The starting design was an 80-residue minibinder with two helices set against a bacterial type-4 uracil-DNA glycosylase. All structures and binding outcomes described here were computed, not measured.

Target sequence: MQIRNRPVAPVAAAPAAPNLFVTAPAAAQAAPAPVSKRLALESLAAEVAVCTACKLHPTRTQTVFGSGNPDARVLFIGEAPGRNEDEQGLPFVGRAGQLLTDILRAIRFERDEVYICNILKCRPPENRDPEPDEAGACEPFLRRQLAIIQPHLICCLGRHAAMTLLDTRASLRSLRESVHFYQGIPVLATFHPAALLRNPHWKRDTWEDVRKLRALHDALLADAS

Starting binder sequence: EEREERFKALRKLFKKLYKEFREFFRKREDKDDPDGPSPSELKEYRKLMMAFQELFKAFFQLLKKFKKKEKKKKKKKKKK

Computed backbone of the complex, before any changes:
């Protein structure tokens, strides 16, 4: 176990999204939801931008915090920034990112209505897989993003995202066969778009997974009227 | 059509079950409980989670059934 037993000092002195296990503040402290979420995400992004908690910070061009709607109902979690993401500071803007955009549009989501982020906020050298100590050091930021946004549905893109979020060693095949839960939020898993570029045969399976995602979204959130 | 009515019924069940699931967590937010959920609360959570998973499996099986019918219809049209 290479990660520290204690988290990095919490920089969430700013108001965070409500914790499920903490009594809600007095009604007078209820912040306006859209503005409060955007400001909380901007504050967290500033903390991430200067983070030195793991060994990836010296080689990044910049951090890749995430992008999209602070009030998103669906949140997508990938693995890590690649070269294009590192250079631009935005998630999923390279070839795999374009494929993700096409997939979202095929199930009638626009990128600006969802939220997209990664387990890691810093690019691993040569786009290697995340190491456990890197994921462990960076995971608190993901948990804070989820606490602020409070999405209704999560889609994990690839095994690394699902393993980290769900704290599991299960195979991606196993994870894809069922709905899972993070703090009461339904989670679906599918292939990472980068894997689809290498293995086009998995596009059919991914299409089934994202149709399930859309169908579940509609079943949970569509207004009956 | 019968398929659309079945999807509509499943959506209604999902929405109801999801509301119960979220209500469970909302009640937890209102509690001053530093030790976390009780054993009975965890049992209720697992019961709701399992019901959700079973409903999802049924919904997915229905989606696969429609997909197979769509493929057969397209093959017949191309043959003609």

On the binder's first helix, Arg11, Phe14 and Lys15 met the target's Leu216–Ala222 stretch, while Tyr18 hydrogen-bonded to target His152 and lay against Pro186 and Leu220. Binder Phe21 and Phe25 reached target Phe181–Gly184. On the second helix, Phe52, Phe56, Phe59 and Phe60 covered a largely nonpolar surface including target Val179, Phe181, Ala215 and Leu216. Each variant was compared with the template, the best design at that point.

## Variant 1

With Tyr18Met and Arg22Met in place, the binder was predicted to underperform the template. It could not be placed reliably. Methionine lacks the ring and hydroxyl that Tyr18 presented to target His152, a plausible cost, whereas Arg22 had only grazed target Gly184 and Ile185.

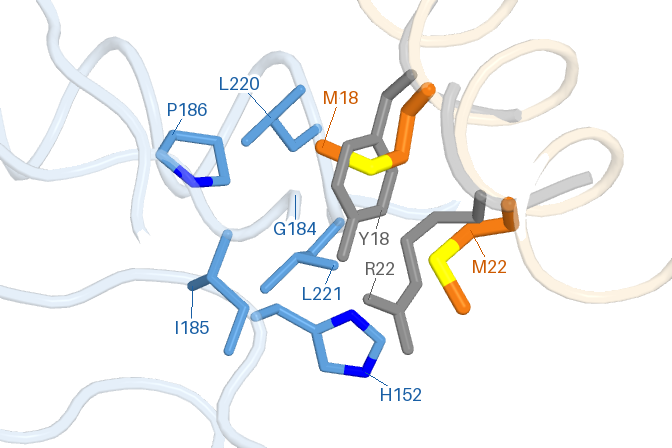
Tyr18Met and Arg22Met overlaid on the earlier pose near target His152 and Gly184, with old side chains gray, new ones orange and target residues blue. In every panel, a dashed line is a polar contact in that particular model; a bond that most other predictions lack is treated as absent in the text.

## Variant 2

Tyr18Glu with Phe52His was computed to destabilize binding. No dependable pose emerged. Both original rings had touched target Pro186 and Leu220, and polar replacements probably suited this hydrophobic patch poorly.

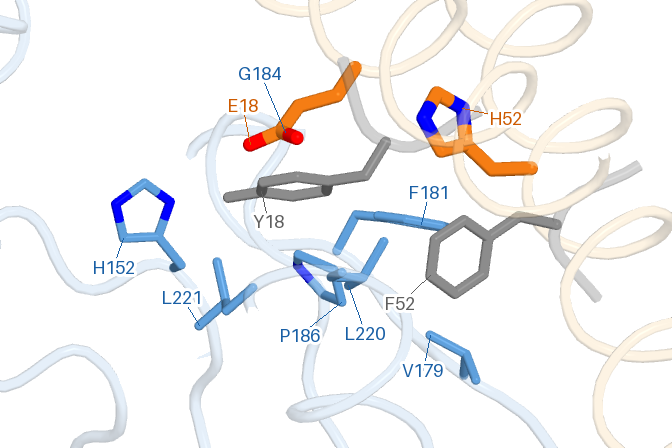
Tyr18Glu and Phe52His near target His152, Phe181, Pro186 and Leu220.

## Variant 3

For Met49Lys with Lys80Asp, the computed outcome was positive, and this variant became the template. Lys49 retained methionine's contact with target Phe181, presumably through its aliphatic stem, while terminal residue 80 stayed free. The binder shifted, settling Arg22 against target Gly184 and moving Tyr18's hydrogen bond to the His152 backbone. Neither mutation could be credited alone.

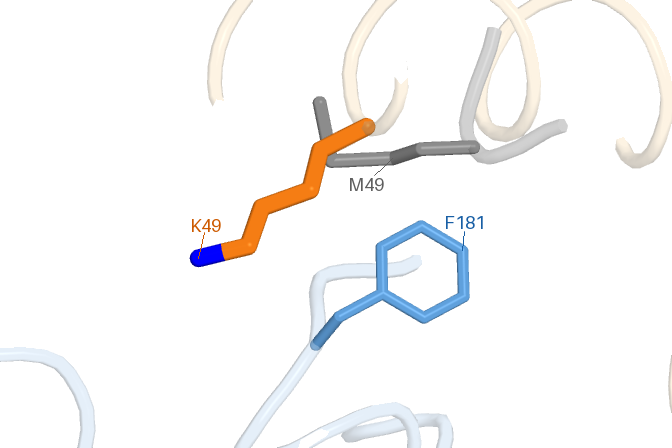
Met49Lys beside target Phe181.

## Variant 4

Glu29Leu with Phe56Leu appeared unfavorable to predicted binding. On the second helix, Leu56 kept target Val179 and Leu216 but lost Phe181 and Pro186, suggesting that the larger ring filled this space better. Position 29 still only brushed target Gln183.

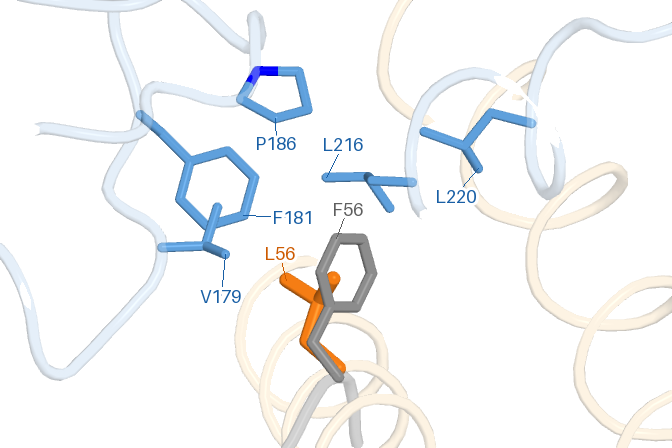
Phe56Leu among target Val179, Phe181, Pro186 and Leu216.

## Variant 5

In predicted binding, the Arg22Tyr and Glu29Thr variant was impaired. Arg22 had hydrogen-bonded to target His152 in the template, but neither new residue held a steady contact. The pose moved and Tyr18 lost its bond to the His152 backbone, which may have contributed.

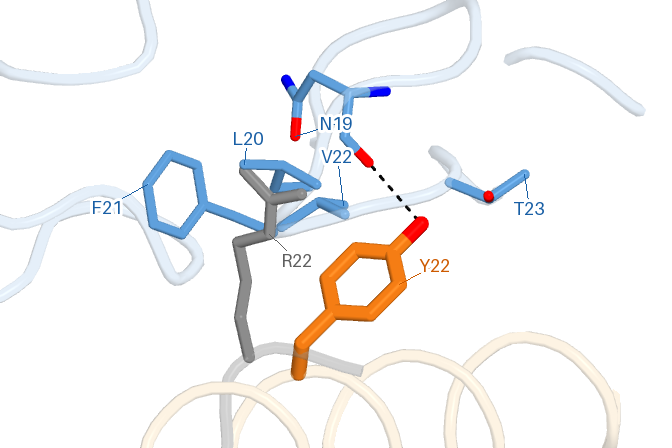
Arg22Tyr near target Asn19–Thr23, with the old binder overlaid on the new pose.

## Variant 6

Phe14Glu with Arg26Glu was predicted to be strongly unfavorable for binding. The complex became uncertain. Phe14 had rested against target Leu220, where a carboxylate would probably be costly to bury, while Arg26 had merely skimmed target Gln150 and Gln183.

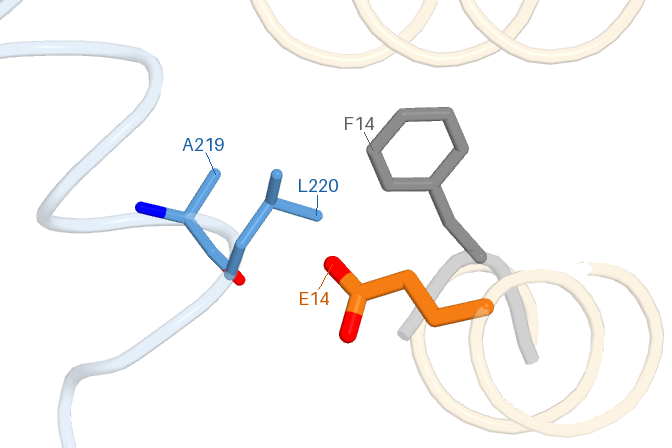
Phe14Glu overlaid on the earlier pose beside target Ala219 and Leu220.

## Variant 7

With Phe14Tyr, Lys15Tyr, Asp30Ser and Phe60Met, the binder fell far below the template in predicted binding. No reliable pose remained. Tyrosines may have crowded target Leu220, which Phe14 and Lys15 had both touched, but Phe60's ring was also removed from target Leu216, so the cause was unresolved. Asp30 had been outside the interface.

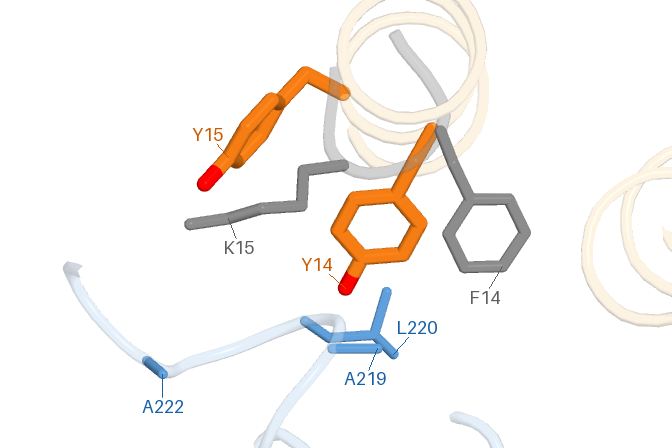
Phe14Tyr and Lys15Tyr overlaid on the earlier pose near target Ala219, Leu220 and Ala222.

## Variant 8

Lys31Tyr with Phe60Gln was modelled as destabilizing the interaction. Position 31 made no lasting contact before or after. Position 60 moved from target Leu216 to Lys212 as the binder shifted, and the polar amide probably gave poorer hydrophobic cover than the ring.

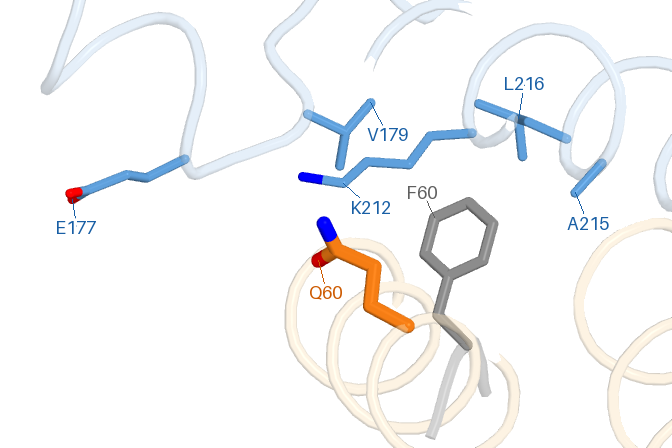
Phe60Gln near target Lys212, Ala215 and Leu216.

## Variant 9

For Arg11Glu with Arg22His, the computed outcome was sharply negative. The binder had no trustworthy placement. Arg11 had lain against target Ala219, so glutamate might have been repelled by nearby Asp218 and Asp223. Arg22's bond to target His152 was also put at risk.

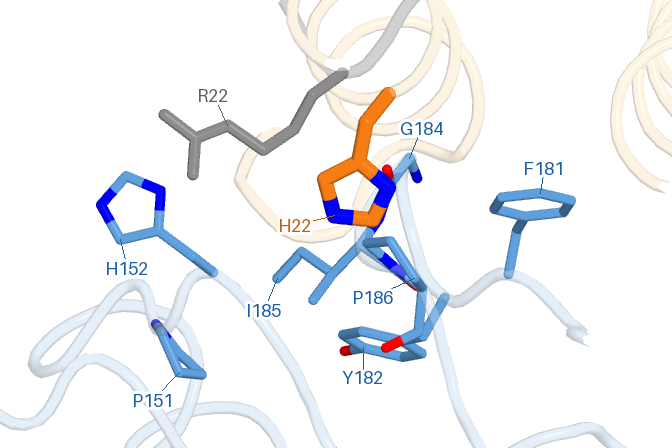
Arg22His overlaid on the earlier pose near target His152 and Gly184.

## Variant 10

Placed in the template, Tyr18Thr with Arg22Leu seemed to weaken predicted binding. Thr18 kept target Leu220 but lost Pro186 and the His152 backbone bond, probably because it was too short. Leu22 disengaged from the target.

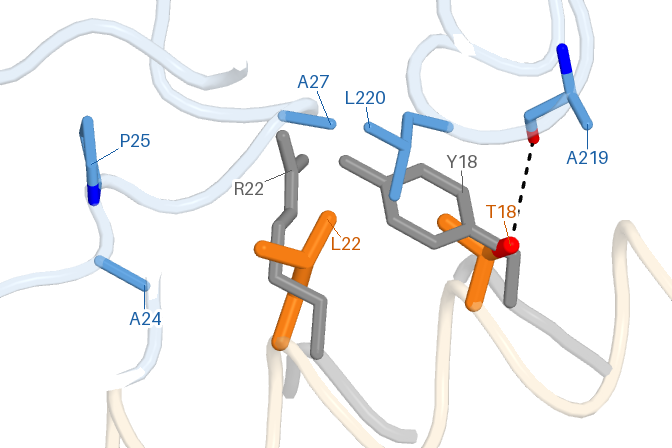
Tyr18Thr and Arg22Leu with target Ala24, Pro25, Ala27, Ala219 and Leu220, the old binder overlaid on the new pose.

## Variant 11

Predicted binding was essentially unchanged by Lys8Glu, Arg22Gln, Arg26Lys and Glu29Pro, and the template was kept. None of these residues held the target steadily afterwards, but binder Arg11 gained a salt bridge to target Asp223. Arg22's bond to target His152 was thus apparently dispensable, or its loss was compensated.

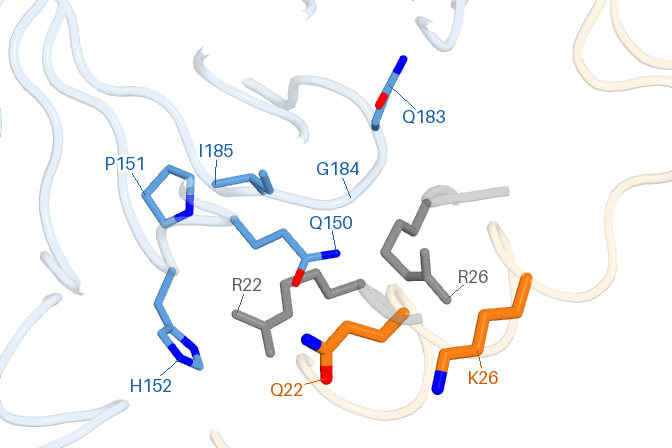
Arg22Gln and Arg26Lys near target Gln150, His152, Gln183 and Gly184.

## Variant 12

Phe14Leu was predicted to be favorable for binding and was carried forward. Leucine touched target Ala219 and Leu220 only lightly, where phenylalanine had pressed against Leu220. The smaller nonpolar residue may have let the helices reseat: Tyr18's hydrogen bond moved from the backbone to the side chain of target His152, Gln53 reached target Ser178, and Phe60 reached target Arg211.

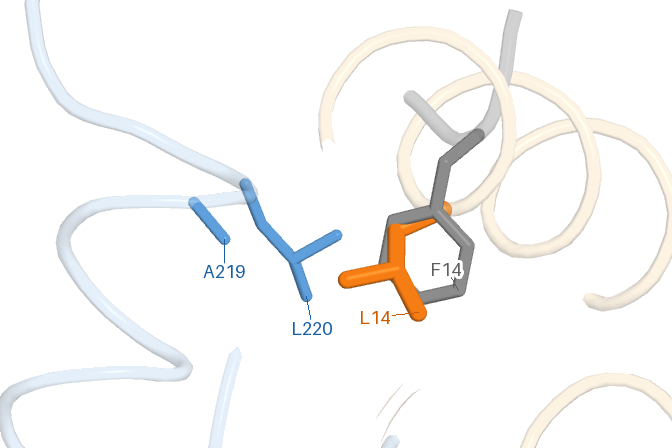
Phe14Leu beside target Ala219 and Leu220.

## Variant 13

With Gln53Asn and Lys79Pro, the binder was predicted to outperform the template and replaced it. Asn53 preserved the hydrogen bond to the target's Val179 backbone and added packing against that residue, suggesting that a shorter amide fitted snugly. Lys49 gained a bond to target His180, while Tyr18 lost its bond to His152. Position 79 stayed clear of the target, though its effect was not isolated.

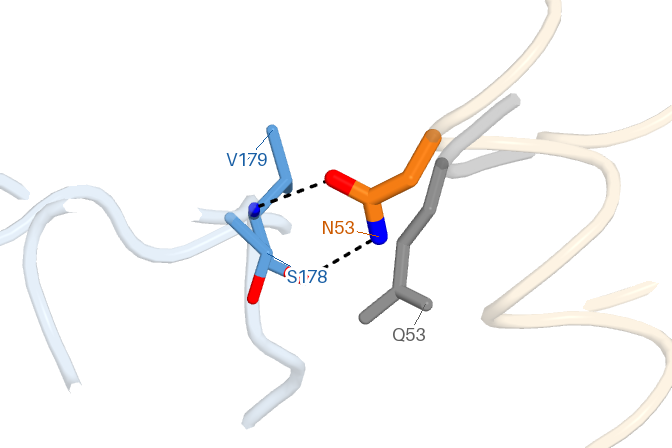
Gln53Asn beside target Ser178 and Val179.

## Variant 14

Asp32Glu with Phe52Met was computed to destabilize binding severely. Loop position 32 remained outside the interface. Met52 kept target Phe181 but lost Val179 and Leu216, and Lys49 released target His180. Although Tyr18 regained its bonding to target His152, a flexible chain seemed a poor substitute for the central ring.

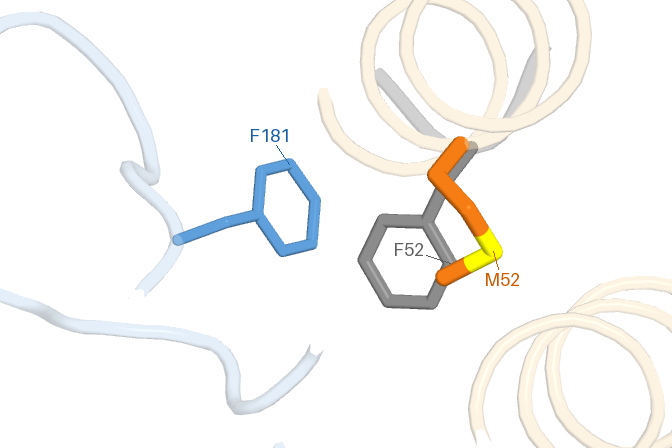
Phe52Met beside target Phe181, with the old binder overlaid on the new pose.

## Variant 15

For Lys15Arg, Phe21Leu, Phe59Tyr and Lys76Val together, the computed outcome was positive, and all were retained. Arg15 added hydrogen bonds to the backbone of target Ala219 and Leu220, plausibly capping that helix end, as Arg11 gave up its backbone bonds nearby. Leu21 kept target Phe181, Tyr59 extended from target Ala219 to Ala215, and Val76 made no steady contact. Tyr18 also bonded to target His152 again. Individual contributions could not be separated.

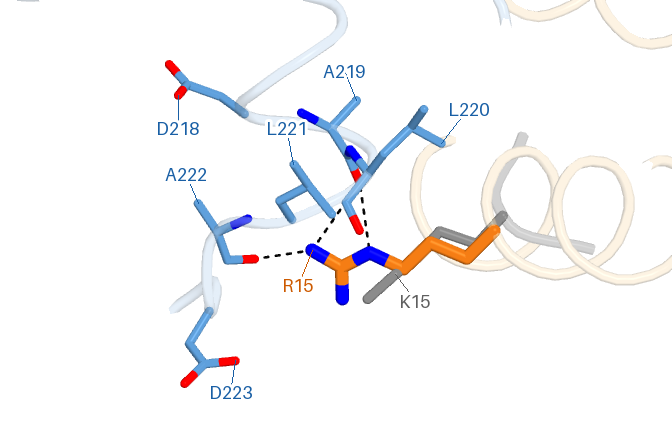
Lys15Arg near target Asp218–Asp223.

## Variant 16

Tyr18Ala, Phe25Tyr, Tyr45Phe and Phe52Lys appeared highly unfavorable to predicted binding. No credible pose was obtained. Alanine removed the ring against target His152 and Pro186, and lysine introduced charge where Phe52 had met target Val179, Phe181, Leu216 and Leu220. These probably mattered more than the conservative exchanges near target Gly184.

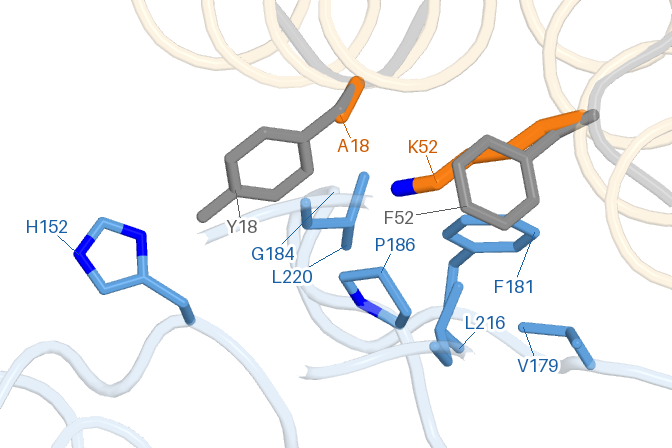
Tyr18Ala and Phe52Lys overlaid on the earlier pose near target His152, Phe181 and Leu220.

## The final design and the target's preferences

Variant 15 was the best overall, with a confidently modelled interface and far better predicted binding than the start. It carried Phe14Leu, Lys15Arg, Phe21Leu, Met49Lys, Gln53Asn, Phe59Tyr, Lys76Val, Lys79Pro and Lys80Asp.

Final binder sequence: EEREERFKALRKLLRKLYKELREFFRKREDKDDPDGPSPSELKEYRKLKMAFNELFKAYFQLLKKFKKKEKKKKKVKKPD

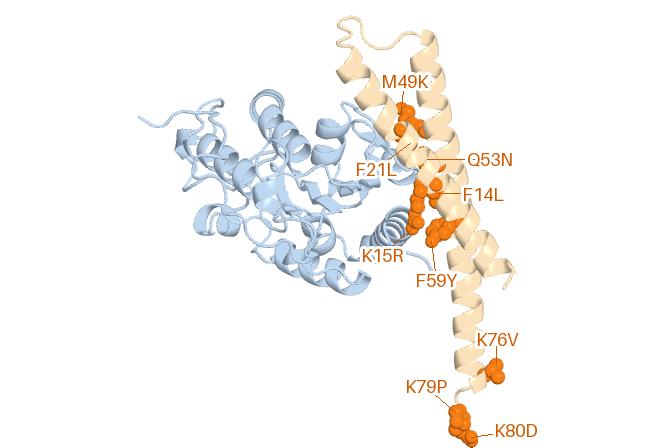
The final complex, with the target pale blue, the binder pale orange and side chains that differ from the start as orange spheres.

The predictions favored an aromatic core, with binder Phe52, Phe56 and Phe60 covering target Val179, Phe181 and the Glu208–Leu220 helix, and Tyr18 combining packing with a hydrogen bond to target His152. Every variant replacing one of these rings fared worse, although always alongside other mutations. At position 14, leucine was preferred to phenylalanine, the only preference tested in isolation.

Around this core, the favored designs had arginine at 15 and a short amide at 53 to bond with the target backbone, leucine at 21 and lysine at 49 against target Phe181, and tyrosine at 59 over target Ala215 and Ala219. Binder Lys64 formed a salt bridge with target Glu208 at the rim. The predictions argued against smaller or charged residues in the aromatic core and, less directly, against glutamate at 11 or 14 and tyrosines at 14 and 15 near the target's helix end.